The starting design is a 75-residue minibinder, with an N-terminal loop followed by two helices, that lies against a DUF3800 domain-containing protein from Eubacterium. Every structure and binding outcome described here is a computational prediction, not a measurement.

Target sequence: MNKNIYVIFRNDGFFGDDVKFEVIRIISYIPKQEFNNIRICIDESGQNSKGIRREWLKKFVRENLFDINKIYADSEVDIACDITEINIFIAVMYLFGIKVYYGNTYVIPDQVYVGEIQKIIKRKLKEHPMCIAKASPEERAVVIDIILDIFDNLWLDYRKKCNS

Starting design: QKSELLVDEEKALFLELLNKAFAEFKKFYDRQKAINDAIYGAGNEEADAKFDKWMRKQAEEMLQAVVREFARRLQ

In silico complex, binder last:
Amino acid sequence: MNKNIYVIFRNDGFFGDDVKFEVIRIISYIPKQEFNNIRICIDESGQNSKGIRREWLKKFVRENLFDINKIYADSEVDIACDITEINIFIAVMYLFGIKVYYGNTYVIPDQVYVGEIQKIIKRKLKEHPMCIAKASPEERAVVIDIILDIFDNLWLDYRKKCNS
Amino acid sequence: QKSELLVDEEKALFLELLNKAFAEFKKFYDRQKAINDAIYGAGNEEADAKFDKWMRKQAEEMLQAVVREFARRLQ
């Protein structure tokens, strides 16, 4: 299955040499036969806009959840500014069979987050029984909506704590 | 090339393509920034925020084009 491989960049300093070397470093870990499947994502939000950063991650999930195989980033701060938002995102990626790498290092998801999110998904799917692995386009849309709702609810609670 | 991963010569080619693209992007950026500042006034926070968002999208498209061209040359 030819799924996209995403490379995600921090939104600071993308004109400088550090971005060039980050790109070369990450692409060096990707097999050459997969290069046509590489997609580049630069966060559309500014550095100081935590709310816009979360909306970028929601947009990313809305557009790509079922179409990606791997994500490469230089570090966790390229995903989000809040560690709980990062952990939730990594757990969701794991649950959908998407491997996340910081450089050449596979990111092991926090199993507490995986368990909590899986439980929430199962509860919400009681109204929409399905096999996620064989989900139709309509069933995939339901799953995506559940994930976006999870982001809104869990990220809001953590953001209150981080901002206090 | 028989190697599954990039070898040094291929990395050097990729860096060469990146350097050329970044130099052209900087020229584009500087021109567009000057236009933005002339129209809206330098330091206009709302205009600068929209400009920055637009420029990040342009940079993403530039990087994507470099990767696409590099992938073509590897074939």

The binder's loop runs past target P31 and K32, placing binder L6 among target I27, K32 and F35. Helix 1 lays binder F14, L15, L18 and F22 along the target helix that carries K20, V23, I24 and I27. Helix 2 follows the target strand from I38 to I42, where binder E60 and Q64 hydrogen bond to the backbone, and ends over target F35.

Substitutions always refer to the binder. Each variant is built on and compared with the reference, the best design up to that point, which is initially the starting design.

## Variant 1

With L6Q, E60Y and Q75K, the design is expected to be a far weaker binder. It cannot be placed reliably on the target, so its new contacts are unknown. Glutamine puts a polar group where binder L6 met target I27 and F35, and tyrosine removes the carboxylate that bonded to the backbone of target I42. Either seems a likelier cause than the change at binder Q75, which only grazed target N36.

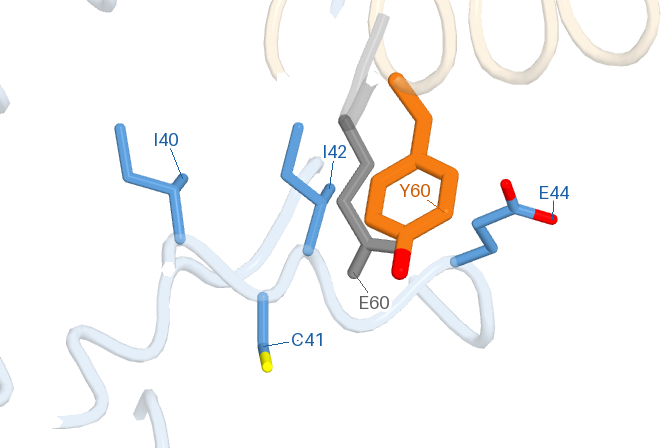
E60Y beside target I40, C41, I42 and E44, with the old side chain in gray, the new one in orange and target residues in blue. Here and below, any dashes link polar atoms that lie close in one sampled model; a bond that most other predictions lack is treated as absent in the text.

## Variant 2

E10D alone is expected to give a weaker binder. Aspartate keeps the salt bridge to target K32 but, being one methylene shorter, no longer lies against the lysine. This suggests that the glutamate contributes through its length as well as its charge.

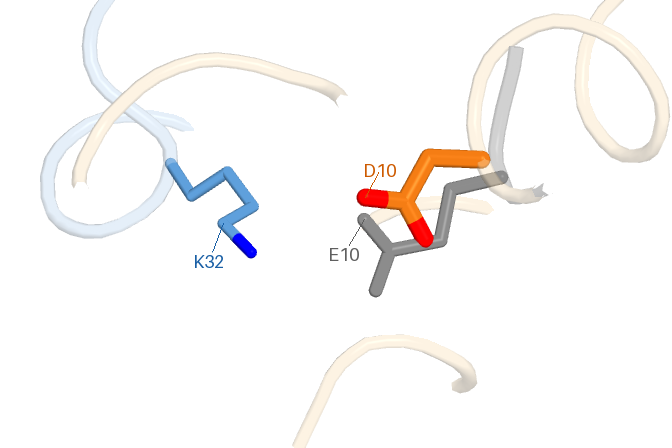
E10D next to target K32.

## Variant 3

Combining L15Q, N19D and E60Y is expected to weaken binding. Binder Q15 still touches target I24, D19 turns a hydrogen bond with target K20 into a salt bridge, and binder A59 gains target F15. Binder Y60 rests on target I42 but loses the backbone hydrogen bond and the contacts with target I40 and C41. That loss along the strand may outweigh the new charge pair.

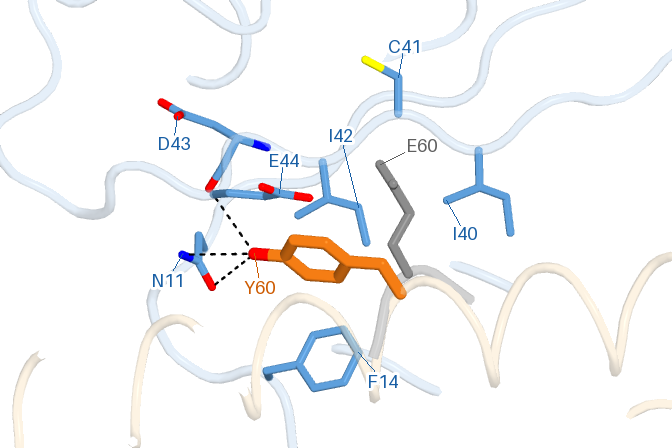
E60Y with target N11, F14 and the stretch from I40 to E44.

## Variant 4

The pair E10Q and E60M is expected to make a weaker binder. Binder Q10 stays against target K32, with a hydrogen bond replacing the salt bridge. Binder M60 still covers target I40, C41 and I42 but loses the backbone hydrogen bond. Since the packing survives, the polar changes probably explain the decline, though their shares cannot be separated.

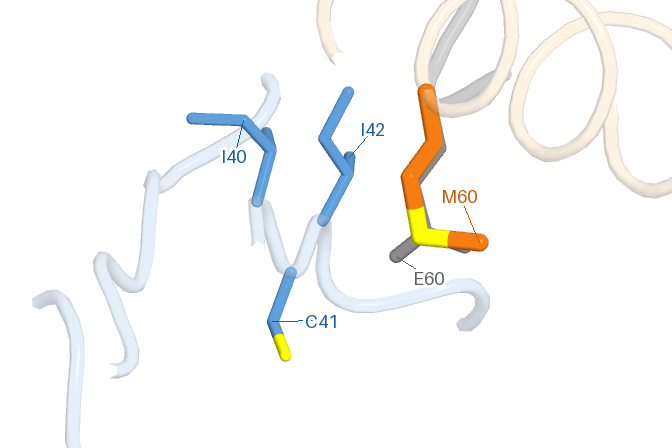
E60M alongside target I40, C41 and I42.

## Variant 5

A design carrying K11Y, K57N and L63M is expected to be a weaker binder. Binder Y11 reaches target I24 and M63 adds target I42 to its contact with I40, while N57 gives up only a marginal contact with target E44. The cost may lie elsewhere: binder L5, L6 and F22 lose target P31, I27 and V19, respectively, as though the binder has shifted.

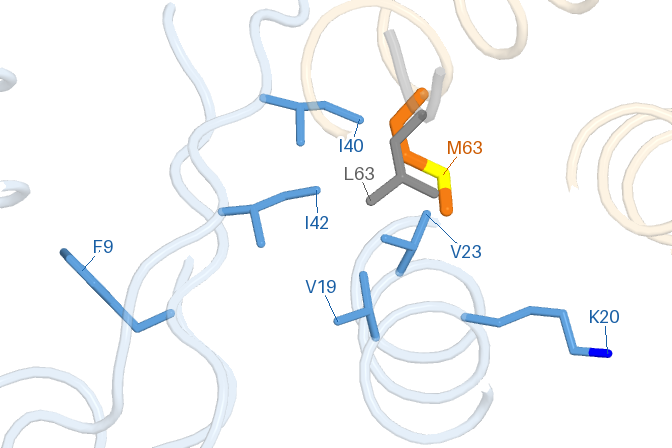
L63M among target F9, V19, K20, V23, I40 and I42.

## Variant 6

L6K, F22G and A71Q together are expected to produce a much weaker binder, and no dependable complex emerges. Lysine brings charge to a largely hydrophobic site, and glutamine adds polar bulk beside target F35. Glycine removes the ring that met target F15, V19 and K20, and it also tends to destabilize helices. Any of these could contribute.

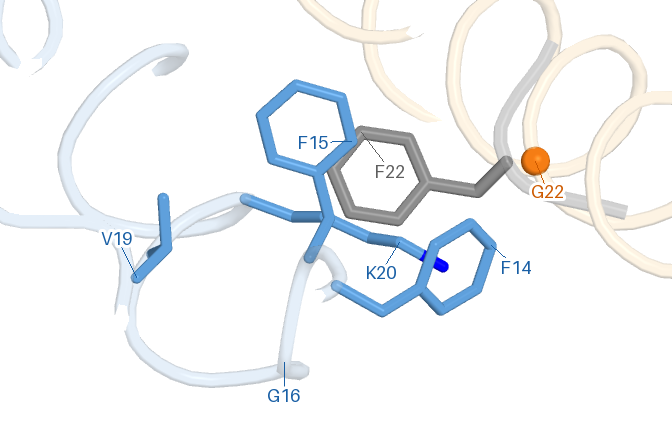
F22G near target F14, F15, G16, V19 and K20.

## Variant 7

When L6F is paired with L74E, a far weaker binder is expected. Binder F6 keeps the leucine's partners, but E74 no longer holds target K32 and F35. Binder L5 loses target P31 and binder E10 loses its packing against target K32, although binder V67 gains target F35. A carboxylate probably suits this aromatic surface poorly, and the larger ring may also displace the loop.

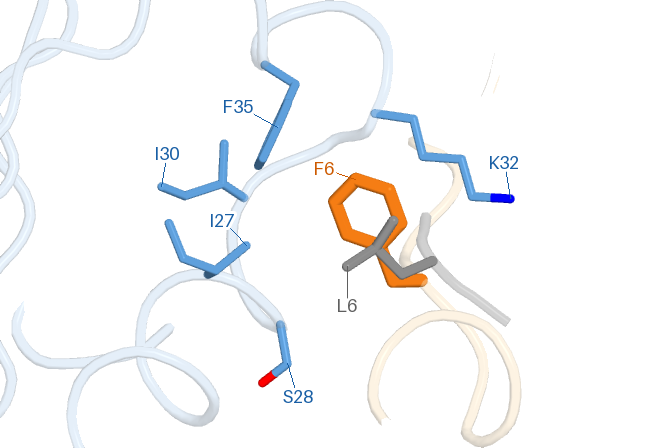
L6F with target I27, S28, I30, K32 and F35.

## Variant 8

A71T alone is expected to give a stronger binder, and this variant becomes the reference. Threonine touches target F35 as alanine did, while binder A59 loses its contact with target F14. The branched side chain may fit the ring of target F35 more closely, but the contacts do not clearly explain the gain.

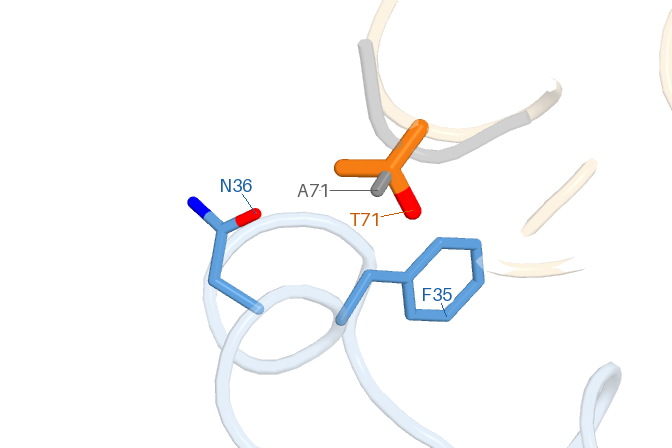
A71T beside target F35 and N36.

## Variant 9

With L6F, L15P and T71S, the design is expected to be a weaker binder. Binder F6 retains the same partners, while P15 keeps target I24, loses target K20 and may distort helix 1. Binder S71 leaves target F35 to hydrogen bond with target N36, and binder L74 loses target K32 and F35. In the loop, binder E4 gains a salt bridge to target K32 as binder S3 loses its hydrogen bond there. The new polar contacts apparently do not repay these losses.

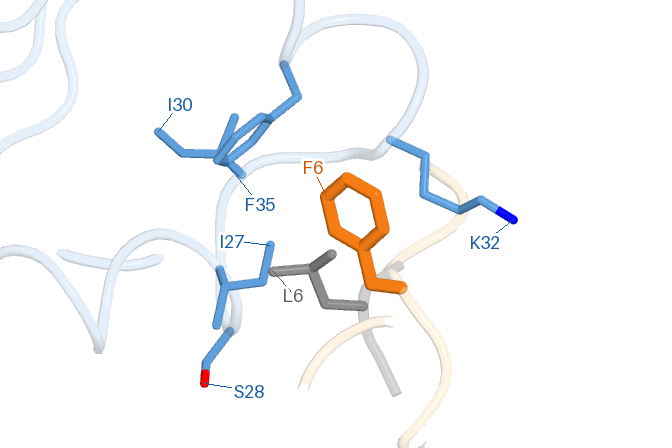
L6F in the neighborhood of target I27, K32 and F35.

## Variant 10

Y29L with L63M is expected to bind about as well as the reference, and neither is carried forward. Binder L29 gives up the tyrosine's contact with target F14 and only brushes target F15. Binder M63 trades target I42 for target F14, which binder A59 also regains. These changes may offset each other.

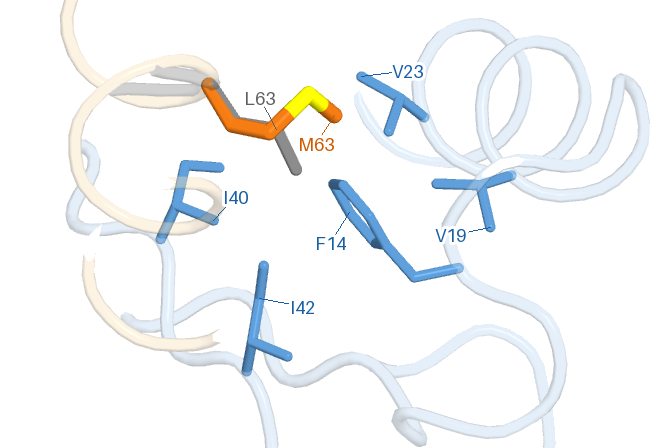
L63M surrounded by target F14, V19, V23, I40 and I42.

## Variant 11

The single substitution F14K is expected to make a far weaker binder. The binder's phenylalanine covered target V23, I24 and I27, and with lysine the prediction settles on no reliable arrangement. A flexible, charged side chain is probably a poor match for this aliphatic patch, where burial would strip away its water without supplying a countercharge.

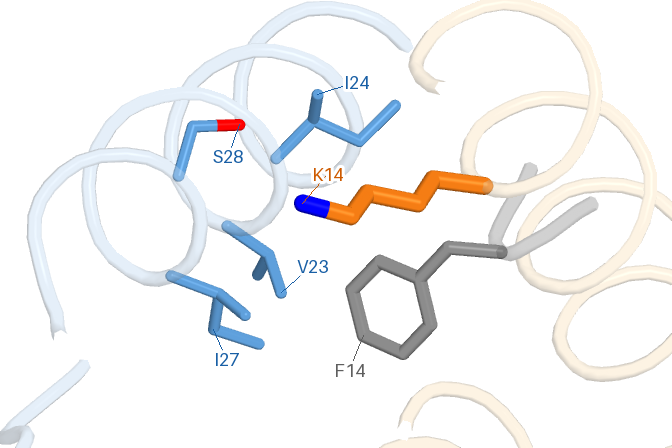
F14K facing target V23, I24, I27 and S28.

## Variant 12

Introducing F14R, F25I and Q64T is expected to weaken binding greatly, and the binder's placement is uncertain. Arginine puts a positive charge where lysine alone was damaging, which could be sufficient. The other substitutions remove the ring that touched target F15 and the amide that bonded to the backbone of target I38 and I40, so they may add to the cost.

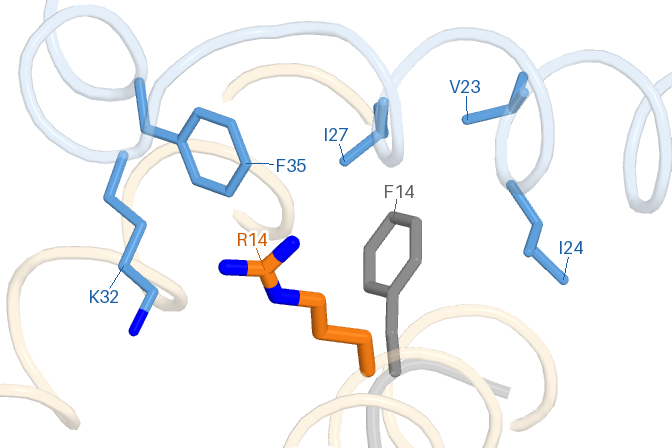
F14R with target V23, I24, I27, K32 and F35.

## Variant 13

E4L and R56S leave the expected binding about unchanged and are not retained. Binder L4 keeps the contact with target P31 and the hydrogen bond to target K32, which joins backbone to backbone and needs no particular side chain. Binder S56 loses target F14 and I42, but stays by target E44 and hydrogen bonds to target N11, perhaps an even exchange.

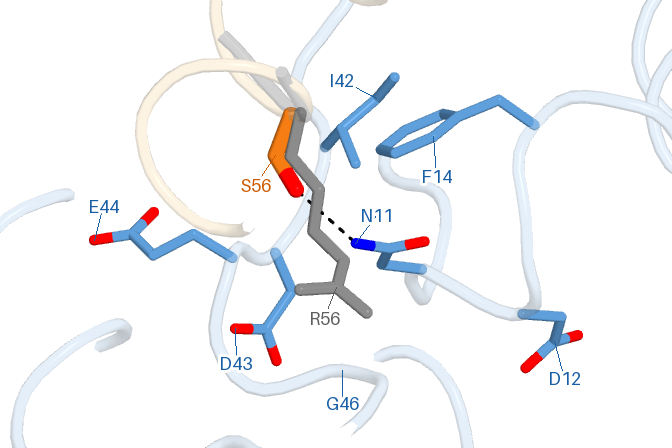
R56S near target N11, F14, I42 and E44.

## Variant 14

The pair L5Y and Q64N is expected to make a stronger binder, and both enter the reference. Binder L5 reached only target P31, whereas the broad tyrosine ring spans target Y29, I30 and P31, and neighboring binder L6 gains target S28. Binder N64 loses the hydrogen bond to target I38 but keeps the one to target I40 and settles against that residue. Binder L63 and V67 lose target V23 and I40, respectively. Wider loop coverage or a closer amide fit could explain the gain.

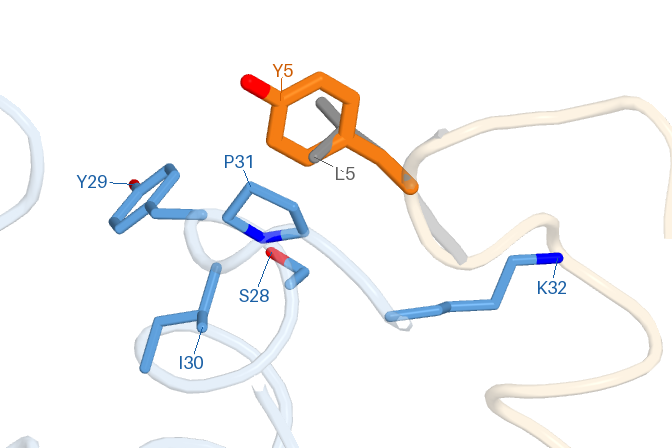
L5Y along the target segment from S28 to K32.

## Variant 15

From L6H and L15Y, a far weaker binder is expected, with no trustworthy bound structure. Binder L6 sat among target I27, S28, K32 and F35, and binder L15 against target F21 and I24. Both leucines give way to more rigid, more polar rings, and either may fit its site poorly.

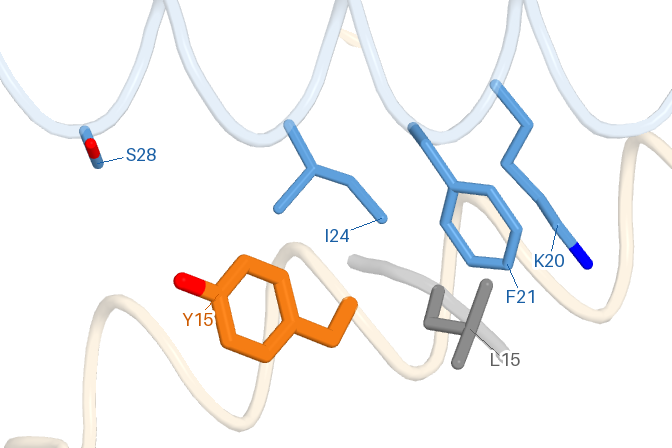
L15Y beside target K20, F21, I24 and S28.

## Variant 16

On its own, N64V is expected to yield a weaker binder. Valine still touches target I40, but its side chain cannot hydrogen bond to the backbone. Contacts elsewhere shift both ways, with binder L63 regaining target V23 and binder L6 losing target S28, for example. The likeliest reading is that this part of the strand needs a polar partner.

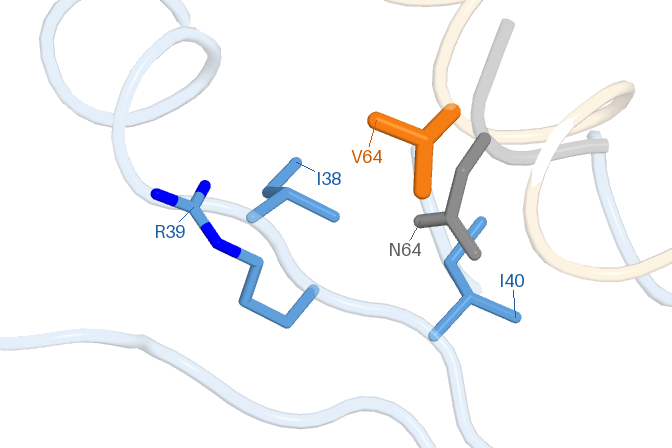
N64V next to target I38, R39 and I40.

## Variant 17

R56T, A59Q and F70L together are expected to give a stronger binder, and all three are carried forward. In the outgoing reference, binder R56 only skims the target, whereas T56 hydrogen bonds to target N11 and lies against target I42 and E44. Binder Q59 keeps the alanine's contact with target F14, bonds to its backbone and reaches target I42. Binder L70 remains on target F35, and binder F25 and D52 gain target F14. The closer fit around target N11 and F14 is a plausible cause, but no substitution is tested separately.

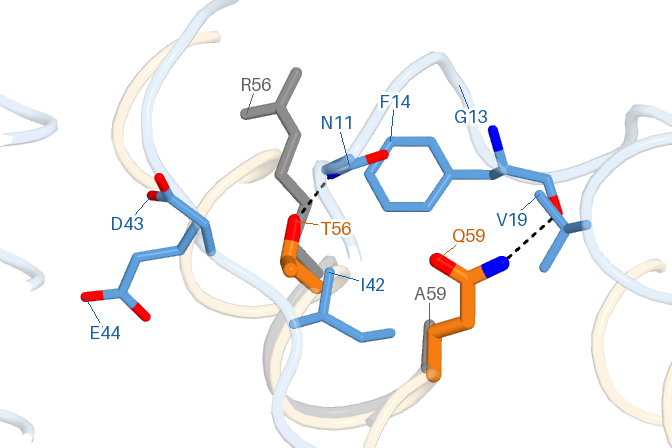
R56T and A59Q with target N11, G13, F14, I42 and E44.

## Variant 18

A design with F14L, T56R and Q59M is expected to be a comparable binder, so the reference stands. Binder L14 keeps target I24 and I27 and loses target V23, which binder L18 picks up. Binder M59 preserves the packing but not the hydrogen bond to target F14. Binder R56 now bonds to the backbone of target N11 and E44 and forms a salt bridge with target D12, which may compensate. Unlike lysine, leucine keeps position 14 hydrophobic, which is probably why it is tolerated here.

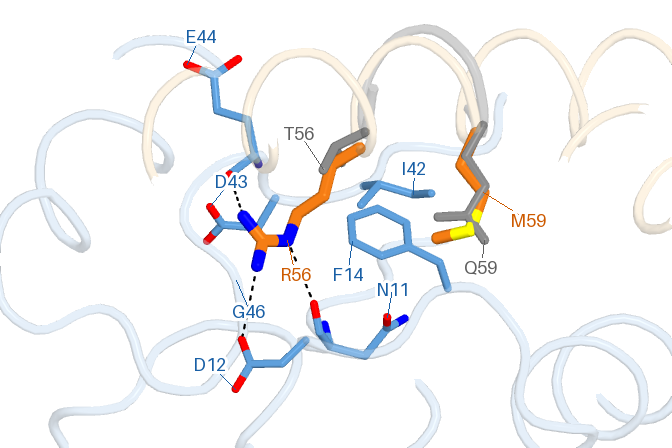
T56R and Q59M near target N11, D12, F14, I42 and E44.

## Variant 19

L18E is expected to make neither a stronger nor a weaker binder, and it is not adopted. Glutamate touches target K20 and I24 just as leucine did. Its methylenes may supply enough packing while the carboxylate stays exposed to water.

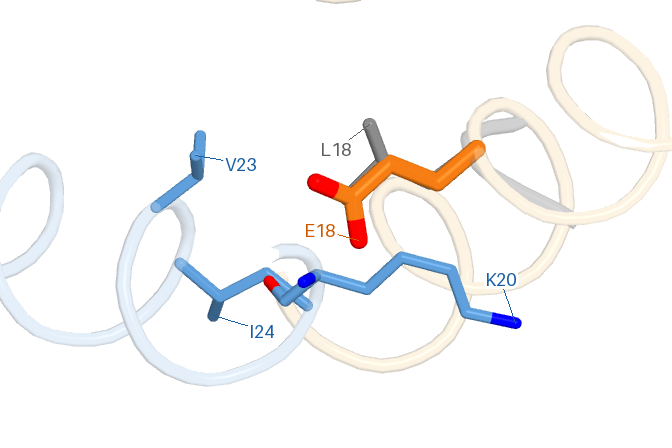
L18E beside target K20, V23 and I24.

## The best design and what the target wants

The best design is variant 17, which carries L5Y, R56T, A59Q, Q64N, F70L and A71T. It is expected to be a far stronger binder than the starting design, and its interface is predicted with confidence.

Final sequence: QKSEYLVDEEKALFLELLNKAFAEFKKFYDRQKAINDAIYGAGNEEADAKFDKWMTKQQEEMLNAVVRELTRRLQ

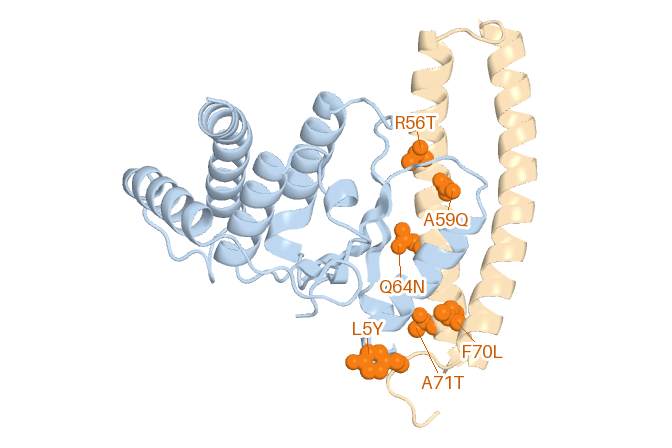
The whole final complex, with the target in pale blue, the binder in pale orange and side chains that differ from the start as orange spheres.

The predictions favor hydrophobic cover for target V23, I24, I27 and F35. Binder position 14 is the clearest case, taking phenylalanine or, in one combination, leucine. Leucine also appears preferred at binder positions 6, 15 and 74, although these are only ever changed alongside others. Beside target F35, threonine is favored over alanine at binder position 71.

Around this hydrophobic surface, the predictions favor polar side chains of suitable reach. Binder E10 both pairs with and lies along target K32, while binder E60 and an amide at position 64 hydrogen bond to the target strand. Binder Y5 over target P31 is favored together with N64. Likewise, binder T56 and Q59, facing target N11 and F14, are favored as a group with L70. Binder positions 4, 18, 29 and 63 appear more permissive.

The predictions argue against positive charge at binder position 14, a shorter acid at 10 and loss of the backbone hydrogen bond at 64. On the less direct evidence of combined substitutions, they also disfavor polar residues at binder position 6, an acid at 74, tyrosine or methionine at 60, and proline or glycine on the binding face of helix 1.